# Shaping a nanobody against a PUA domain-containing protein

The target is a PUA domain-containing protein from Thermoprotei.

Target sequence: MVQRPSPKTLARLRAIADYQFFPGAGEVLVPDNARVLVSRNTGRVRAVVGDMGILASIRASDYRYILRYPGARLLHASTEPPLLRVFVANEVADEIRRGGNLFARHVLYIDEDLRPWDEVLIVDEDDRLCGVGRLLLSPSEILYFTRGVAVLTRDSEWSGGGVEG

Starting nanobody, numbered sequentially along the chain: EVQLVESGGGLVQPGGSLTLSCAASGFTFSSDSMAWYRQAPGKKRELVAAISSLGNPFYMDSVKGRFTISRDNAKNSVYLQMNSLRAEDTAVYYCARGATRRRAFASWGQGTLVTVSS

Predicted complex (target, then binder):
Amino acid sequence: MVQRPSPKTLARLRAIADYQFFPGAGEVLVPDNARVLVSRNTGRVRAVVGDMGILASIRASDYRYILRYPGARLLHASTEPPLLRVFVANEVADEIRRGGNLFARHVLYIDEDLRPWDEVLIVDEDDRLCGVGRLLLSPSEILYFTRGVAVLTRDSEWSGGGVEG
Amino acid sequence: EVQLVESGGGLVQPGGSLTLSCAASGFTFSSDSMAWYRQAPGKKRELVAAISSLGNPFYMDSVKGRFTISRDNAKNSVYLQMNSLRAEDTAVYYCARGATRRRAFASWGQGTLVTVSS
């Protein structure tokens, strides 16, 4: 059920984002005009919905945000490098835009504060957003060993965007 | 309290070289990533090159092979060696302390003007 959040709910949702991402992320990811998808069974917020679709969902088990591309665009536009970012070689950037996973050998640069299982912004060599997903390897594992899948891409610039339940 | 002071800008002919320097103070320099940005008149400020706290460099595509970023943690300094300069490299160049999770905003210097003109 999509509805306007109460002021108390809005403040809580913003605090979660501030803790998970950075101080101030809440006002970006949960803007004043945001709506929320609420579970009828539990009354819990399952997703934050903006003008361009679902910005993020909220994982029931640990209450962490799971970003969709529209939410990733808001965070990208409001932050400066290297915060939250994984930089990929331009030669594979279009594969990421199509939803492909990111391999460690193609990572050129990365926010050193990121940790496995963080939500990350995948950007090209010009800091243009390509996709969003879950980091699987630490920054040092990615840059030093250059093996394996670095990011499981969840959503991307050229994948079909829309509200998902 | 954080200070970033750029120097080394000037007028240079196409194909020429310049070395930019940035002296940093007011924070633990060795722990932070550092970057150079540039802003041409009427354009947005754009990232040019970055260097991690461990010295791992990154370059935007248009400057690869021409620019080299480096840092000297003993001198709290960041450098940008710019070779094979082109007219489109004309901009004010800013030294920056990269944004982090704990400090979501970059810290900026005042900038140094680089003009590439025949």

All structures and outcomes here come from prediction rather than measurement.

## Position 101 in CDR3

The first candidate carries R101E. In the starting design, the initial baseline, this binder arginine hydrogen-bonds to the backbone of target Q20. For the R101E variant, predicted affinity declines sharply, and no reliable bound structure emerges. Glutamate cannot donate a hydrogen bond, and its charge probably suits this acidic surface poorly.

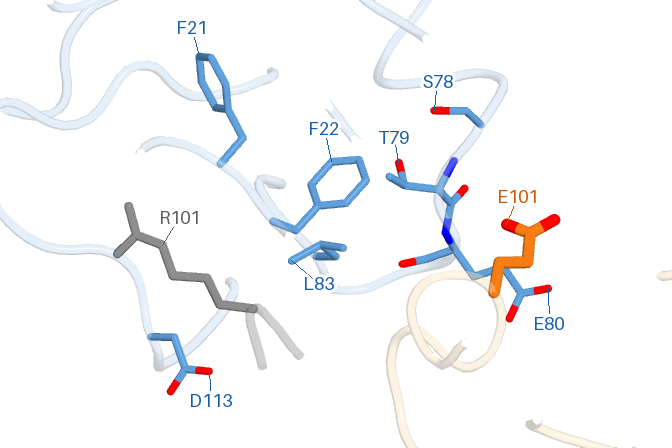
R101E is overlaid on the baseline pose near target F21, E80 and D113, with the old side chain gray, the new one orange and target residues blue. Throughout, dashed lines are the polar contacts of just the one model drawn; the discussion ignores those that don't recur across predictions.

R101W replaces the same link to target Q20 with a large aromatic side chain. Set against the baseline, this variant is predicted to be a much weaker binder. Its placement is uncertain, but tryptophan may be too bulky and rigid to reach the backbone as arginine does.

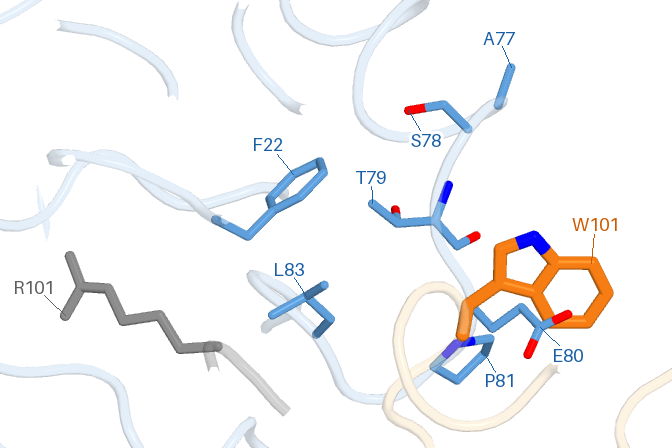
R101W is overlaid on the baseline pose near target F22, E80 and L83.

R101S+F105Y shortens the partner of target Q20 and adds a hydroxyl to binder F105, a CDR3 residue that grazes target E80. Modeling suggests that the pair greatly loosens binding, leaving no dependable complex to inspect. Serine may lack the necessary reach, although the two swaps cannot be separated.

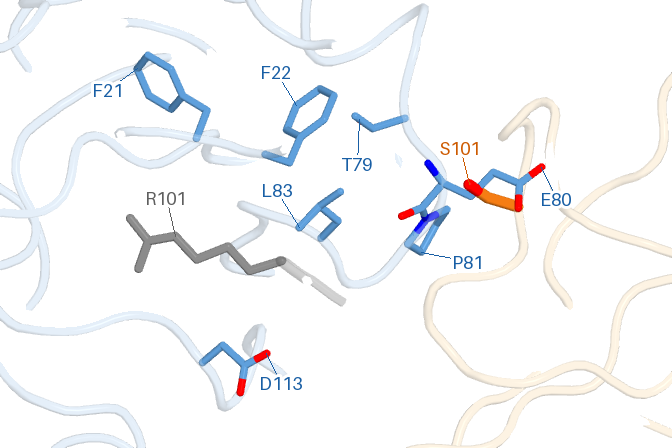
R101S is overlaid on the baseline pose near target F21, L83 and D113.

F58Y+R101Q alters that arginine together with binder F58, whose CDR2 ring rests against target F87, L108, Y109 and E125. This variant is expected to bind far less strongly. With no trustworthy structure, either swap could be responsible, and the starting design remains the baseline.

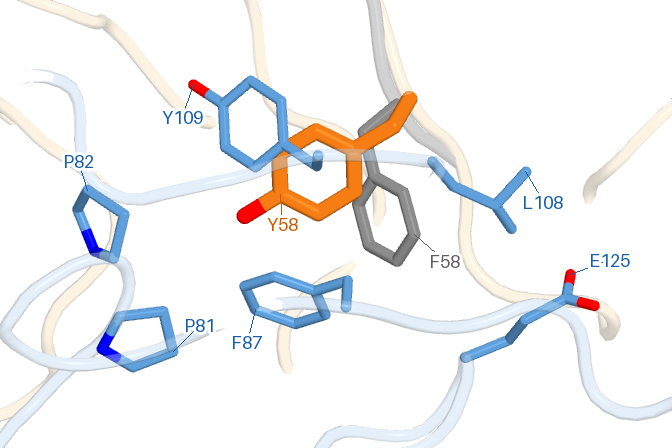
F58Y is overlaid on the baseline pose near target F87, L108, Y109 and E125.

## Around target Y109 and E112

S52I enlarges a CDR2 serine that only brushes target Y109 and E112. The predicted consequence for complex formation is a gain. Binder I52 presses against target E112, while binder S33 gains a hydrogen bond to target Y109 and binder N56 meets target L143. The branched side chain plausibly fills spare room at the interface. S52I joins the baseline.

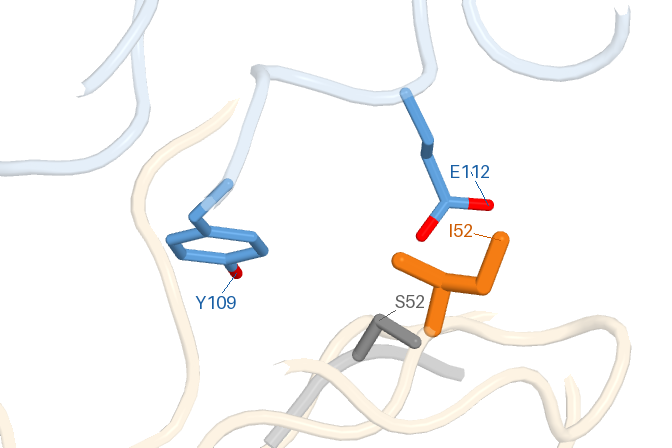
S52I is shown beside target Y109 and E112.

G98A+F105Y changes two lightly engaged CDR3 residues: G98 skims target P81 and P82, and F105 skims target E80. With both introduced, computed affinity rises. The binder shifts, its S33 trading target Y109 for E112 as a hydrogen-bond partner, while its I52 and F58 gain contact with target Y109 and F87, respectively. Binder A98 only grazes target Y109, and Y105 has no lasting partner, so the benefit may come indirectly through loop shape. Both swaps are kept.

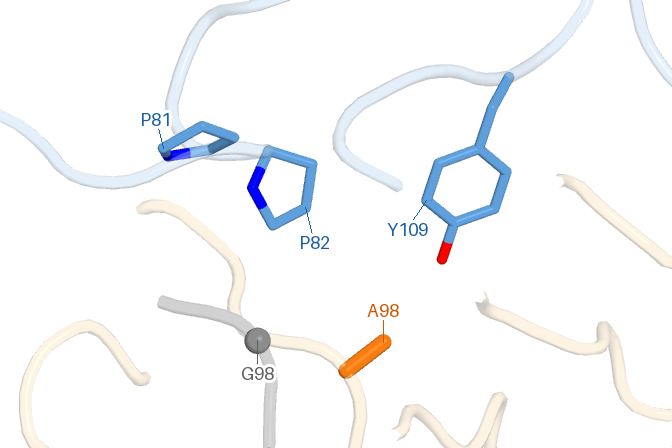
G98A is shown beside target P81, P82 and Y109.

## The hydrophobic patch and the acidic loop

S33D+F58I+R101I spans all three CDRs. In the baseline, S33 hydrogen-bonds to target E112, and F58 covers target F87, L108 and Y109. Binder R101 now hydrogen-bonds with target Q20 and D111, lies against L84 and forms a salt bridge with D118. For this variant, predicted affinity declines steeply, with no credible binding arrangement. Placing aspartate beside a target glutamate and removing arginine's polar contacts could both contribute.

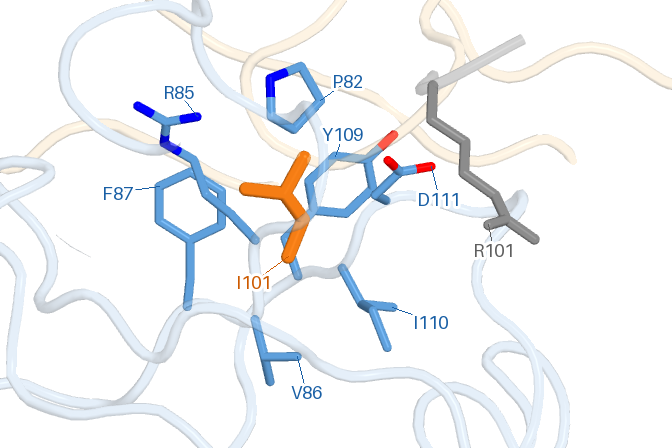
R101I is overlaid on the baseline pose near target P82, Y109 and D111.

F58M+R101H revisits the binder ring on that hydrophobic patch and the arginine linking target Q20, D111 and D118. Against the baseline, it is predicted to be a roughly equivalent binder. M58 keeps target F87 and Y109 but loses L108. H101 gives up the salt bridge, retains the hydrogen bonds and nestles among target F21, L84, D113 and L114. Hydrogen bonding and fit may therefore matter more here than a full positive charge. Neither swap is retained.

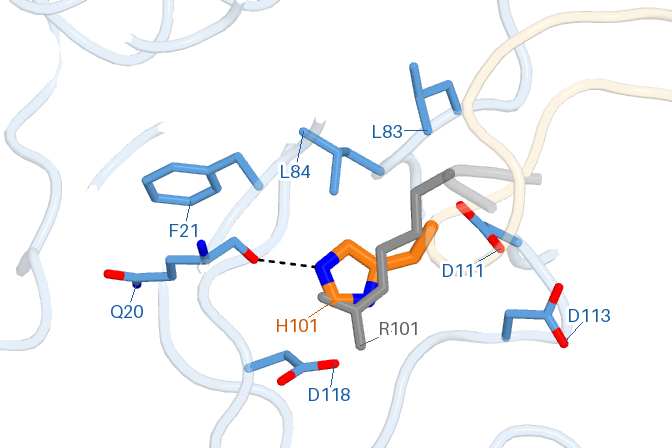
R101H is shown among target Q20, F21, L84, D111 and D118.

I52S restores the original serine where isoleucine now contacts target Y109 and Y144. The modeled complex suggests that this loosens binding. Binder S52 touches target Y109 and E112 and makes a backbone hydrogen bond with Y109, but no longer reaches Y144. CDR3 also loses contacts with target D111 and D113, which may outweigh the new bonds around CDR2. The baseline keeps I52.

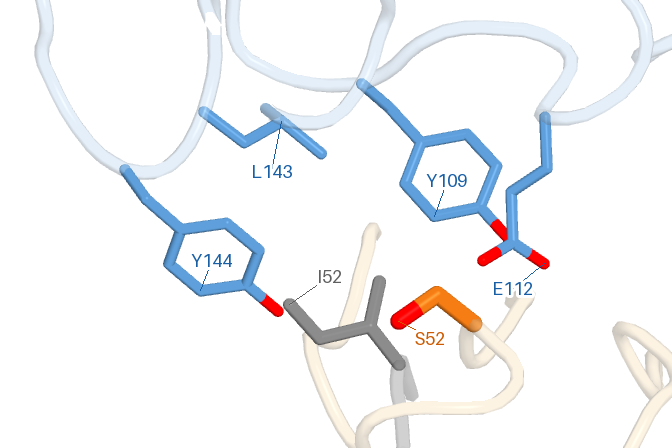
I52S is shown with target Y109, E112, L143 and Y144.

R102H changes a CDR3 arginine that lies against target D113 and forms a salt bridge with it, close to the like-charged target R115. The variant is expected to bind less strongly. H102 finds no stable partner, and binder R101 loses its backbone hydrogen bond to target D111. Arginine's reach toward the aspartate apparently outweighs the nearby repulsion, and R102 stays.

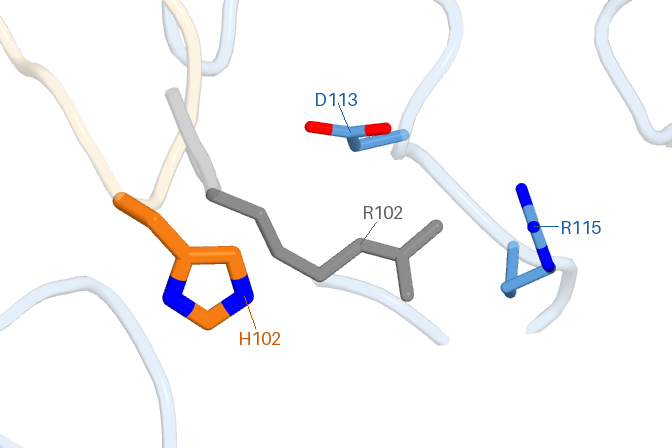
R102H is shown beside target D113 and R115.

## The surface around target Y109 and Y144

I52L+A98L moves the branch point of the residue touching target Y109 and Y144, and enlarges the alanine that brushes Y109. The computed consequence for binding is a large loss. L52 contacts target Y109 and E112, and L98 contacts target P82 and Y109. However, hydrogen bonds from binder D61 to target E125 and from binder T100 to target D113 disappear. The leucines may nudge the binder out of register, and neither is kept.

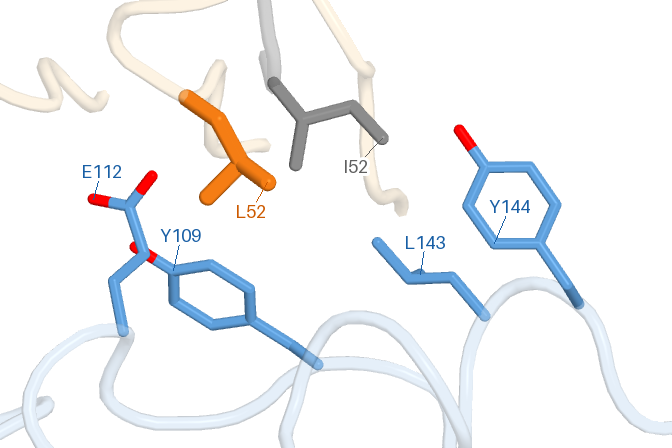
I52L is shown with target Y109, E112, L143 and Y144.

S33N+I52V+F58M changes the serine bonded to target E112, the isoleucine on target Y109 and Y144, and the ring over target F87, L108 and Y109. With these swaps introduced, predicted affinity falls steeply, and the baseline stands. No reliable contacts are available to explain the result, though disturbing several neighbors of target Y109 at once may be costly.

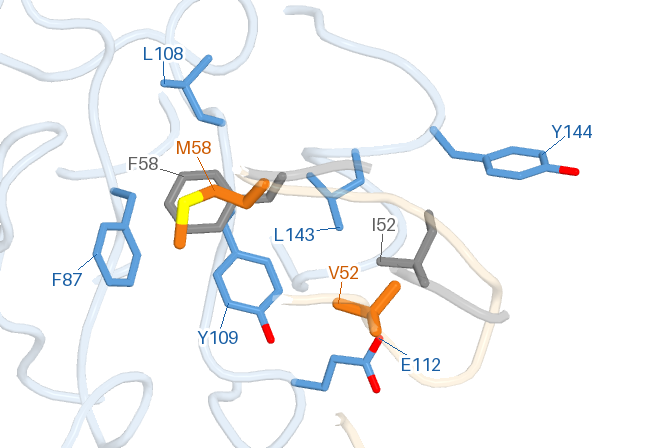
F58M and I52V are shown with target F87, L108, Y109 and Y144.

## CDR3 and the neighboring loops

D32S+I52S+A104P removes a CDR1 charge with no regular target partner, shortens the isoleucine on target Y109 and Y144, and replaces a CDR3 alanine touching target L83. For this variant, predicted affinity improves. P104 contacts target F22 as well as L83, S32 grazes target E112, and S52 makes a backbone hydrogen bond with target Y109. Binder S53 gains hydrogen bonds to target E112, although R101 loses its salt bridge to target D118.

Because I52S alone is unfavorable on the same baseline, the benefit presumably depends on one or both of its companions. Proline may stiffen CDR3, and losing an aspartate may ease repulsion from the acidic target. All three swaps enter the baseline.

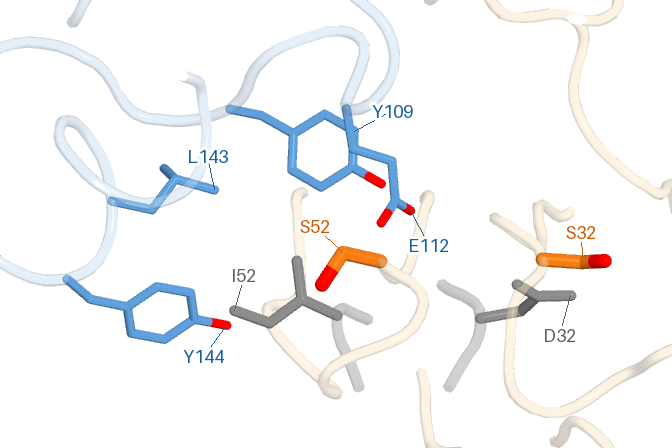
I52S and D32S are shown with target Y109, E112, L143 and Y144.

T100L+R102K alters two CDR3 partners of target D113: T100 hydrogen-bonds to it and also touches target D111, while R102 supplies a salt bridge. This variant is expected to bind less strongly. L100 keeps the packing but not the hydrogen bond, and K102 makes a backbone hydrogen bond in place of the salt bridge. The aspartate seems to favor precisely placed polar side chains. Both swaps are dropped.

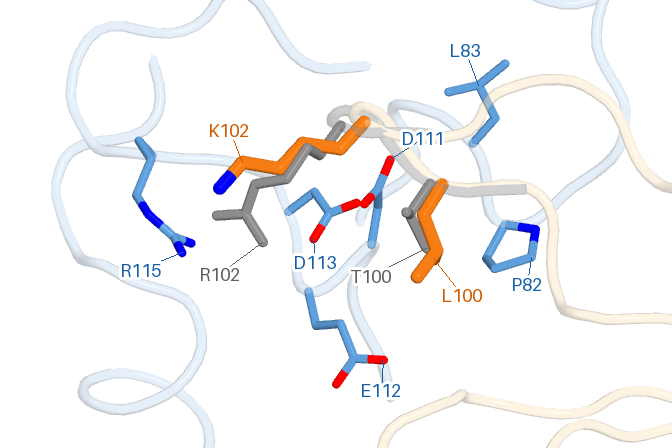
T100L and R102K are shown with target D111, D113 and R115.

S53G+R101Q+R102L changes three polar binder residues. S53 hydrogen-bonds to target E112, R101 to the backbone of target Y19, Q20 and F21, and R102 pairs with target D113. Modeling suggests that the combination greatly loosens binding, and it yields no convincing complex. Removing a hydroxyl and two positive charges beside an acidic loop is a plausible cause, though no single swap can be blamed.

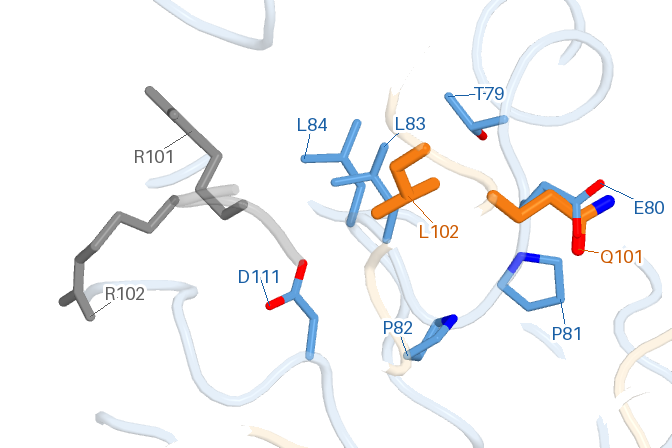
R101Q and R102L are overlaid on the baseline pose near target E80, L83 and D111.

## The whole interface

The best design differs from the start by D32S+G98A+A104P+F105Y, with position 52 back at serine. It is predicted to bind far better than the starting nanobody, and its interface is modeled with confidence.

Final sequence: EVQLVESGGGLVQPGGSLTLSCAASGFTFSSSSMAWYRQAPGKKRELVAAISSLGNPFYMDSVKGRFTISRDNAKNSVYLQMNSLRAEDTAVYYCARAATRRRPYASWGQGTLVTVSS

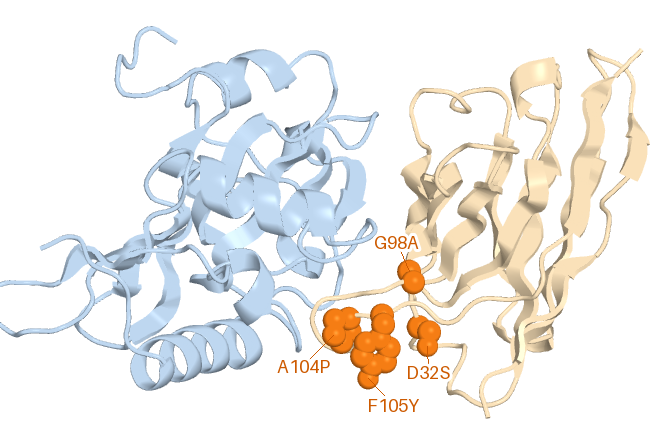
The final complex shows the target in pale blue, the binder in pale orange and the side chains that differ from the start as orange spheres.

The predictions favor hydrogen-bond donors and positive charge facing the target's acidic D111–D113 loop. Binder S33 and S53 engage target E112, while T100 and R102 hold target D113. Binder position 101 favors a donor that fits against the target backbone around Q20: arginine serves, and histidine is tolerated alongside F58M.

Nonpolar contacts complete the site, with binder F58 on target F87, L108 and Y109, A98 on target P82, and P104 on target F22 and L83. Binder position 52 accepts isoleucine or serine depending on the other swaps. In the framework, D61 and K64 engage target E125 through a backbone hydrogen bond and a salt bridge, respectively.

The predictions disfavor glutamate or tryptophan at binder position 101 and histidine at 102. Less certainly, since the evidence comes from combined swaps, they also argue against an acid at 33, leucines at both 52 and 98, and nonpolar replacements for the partners of target D113.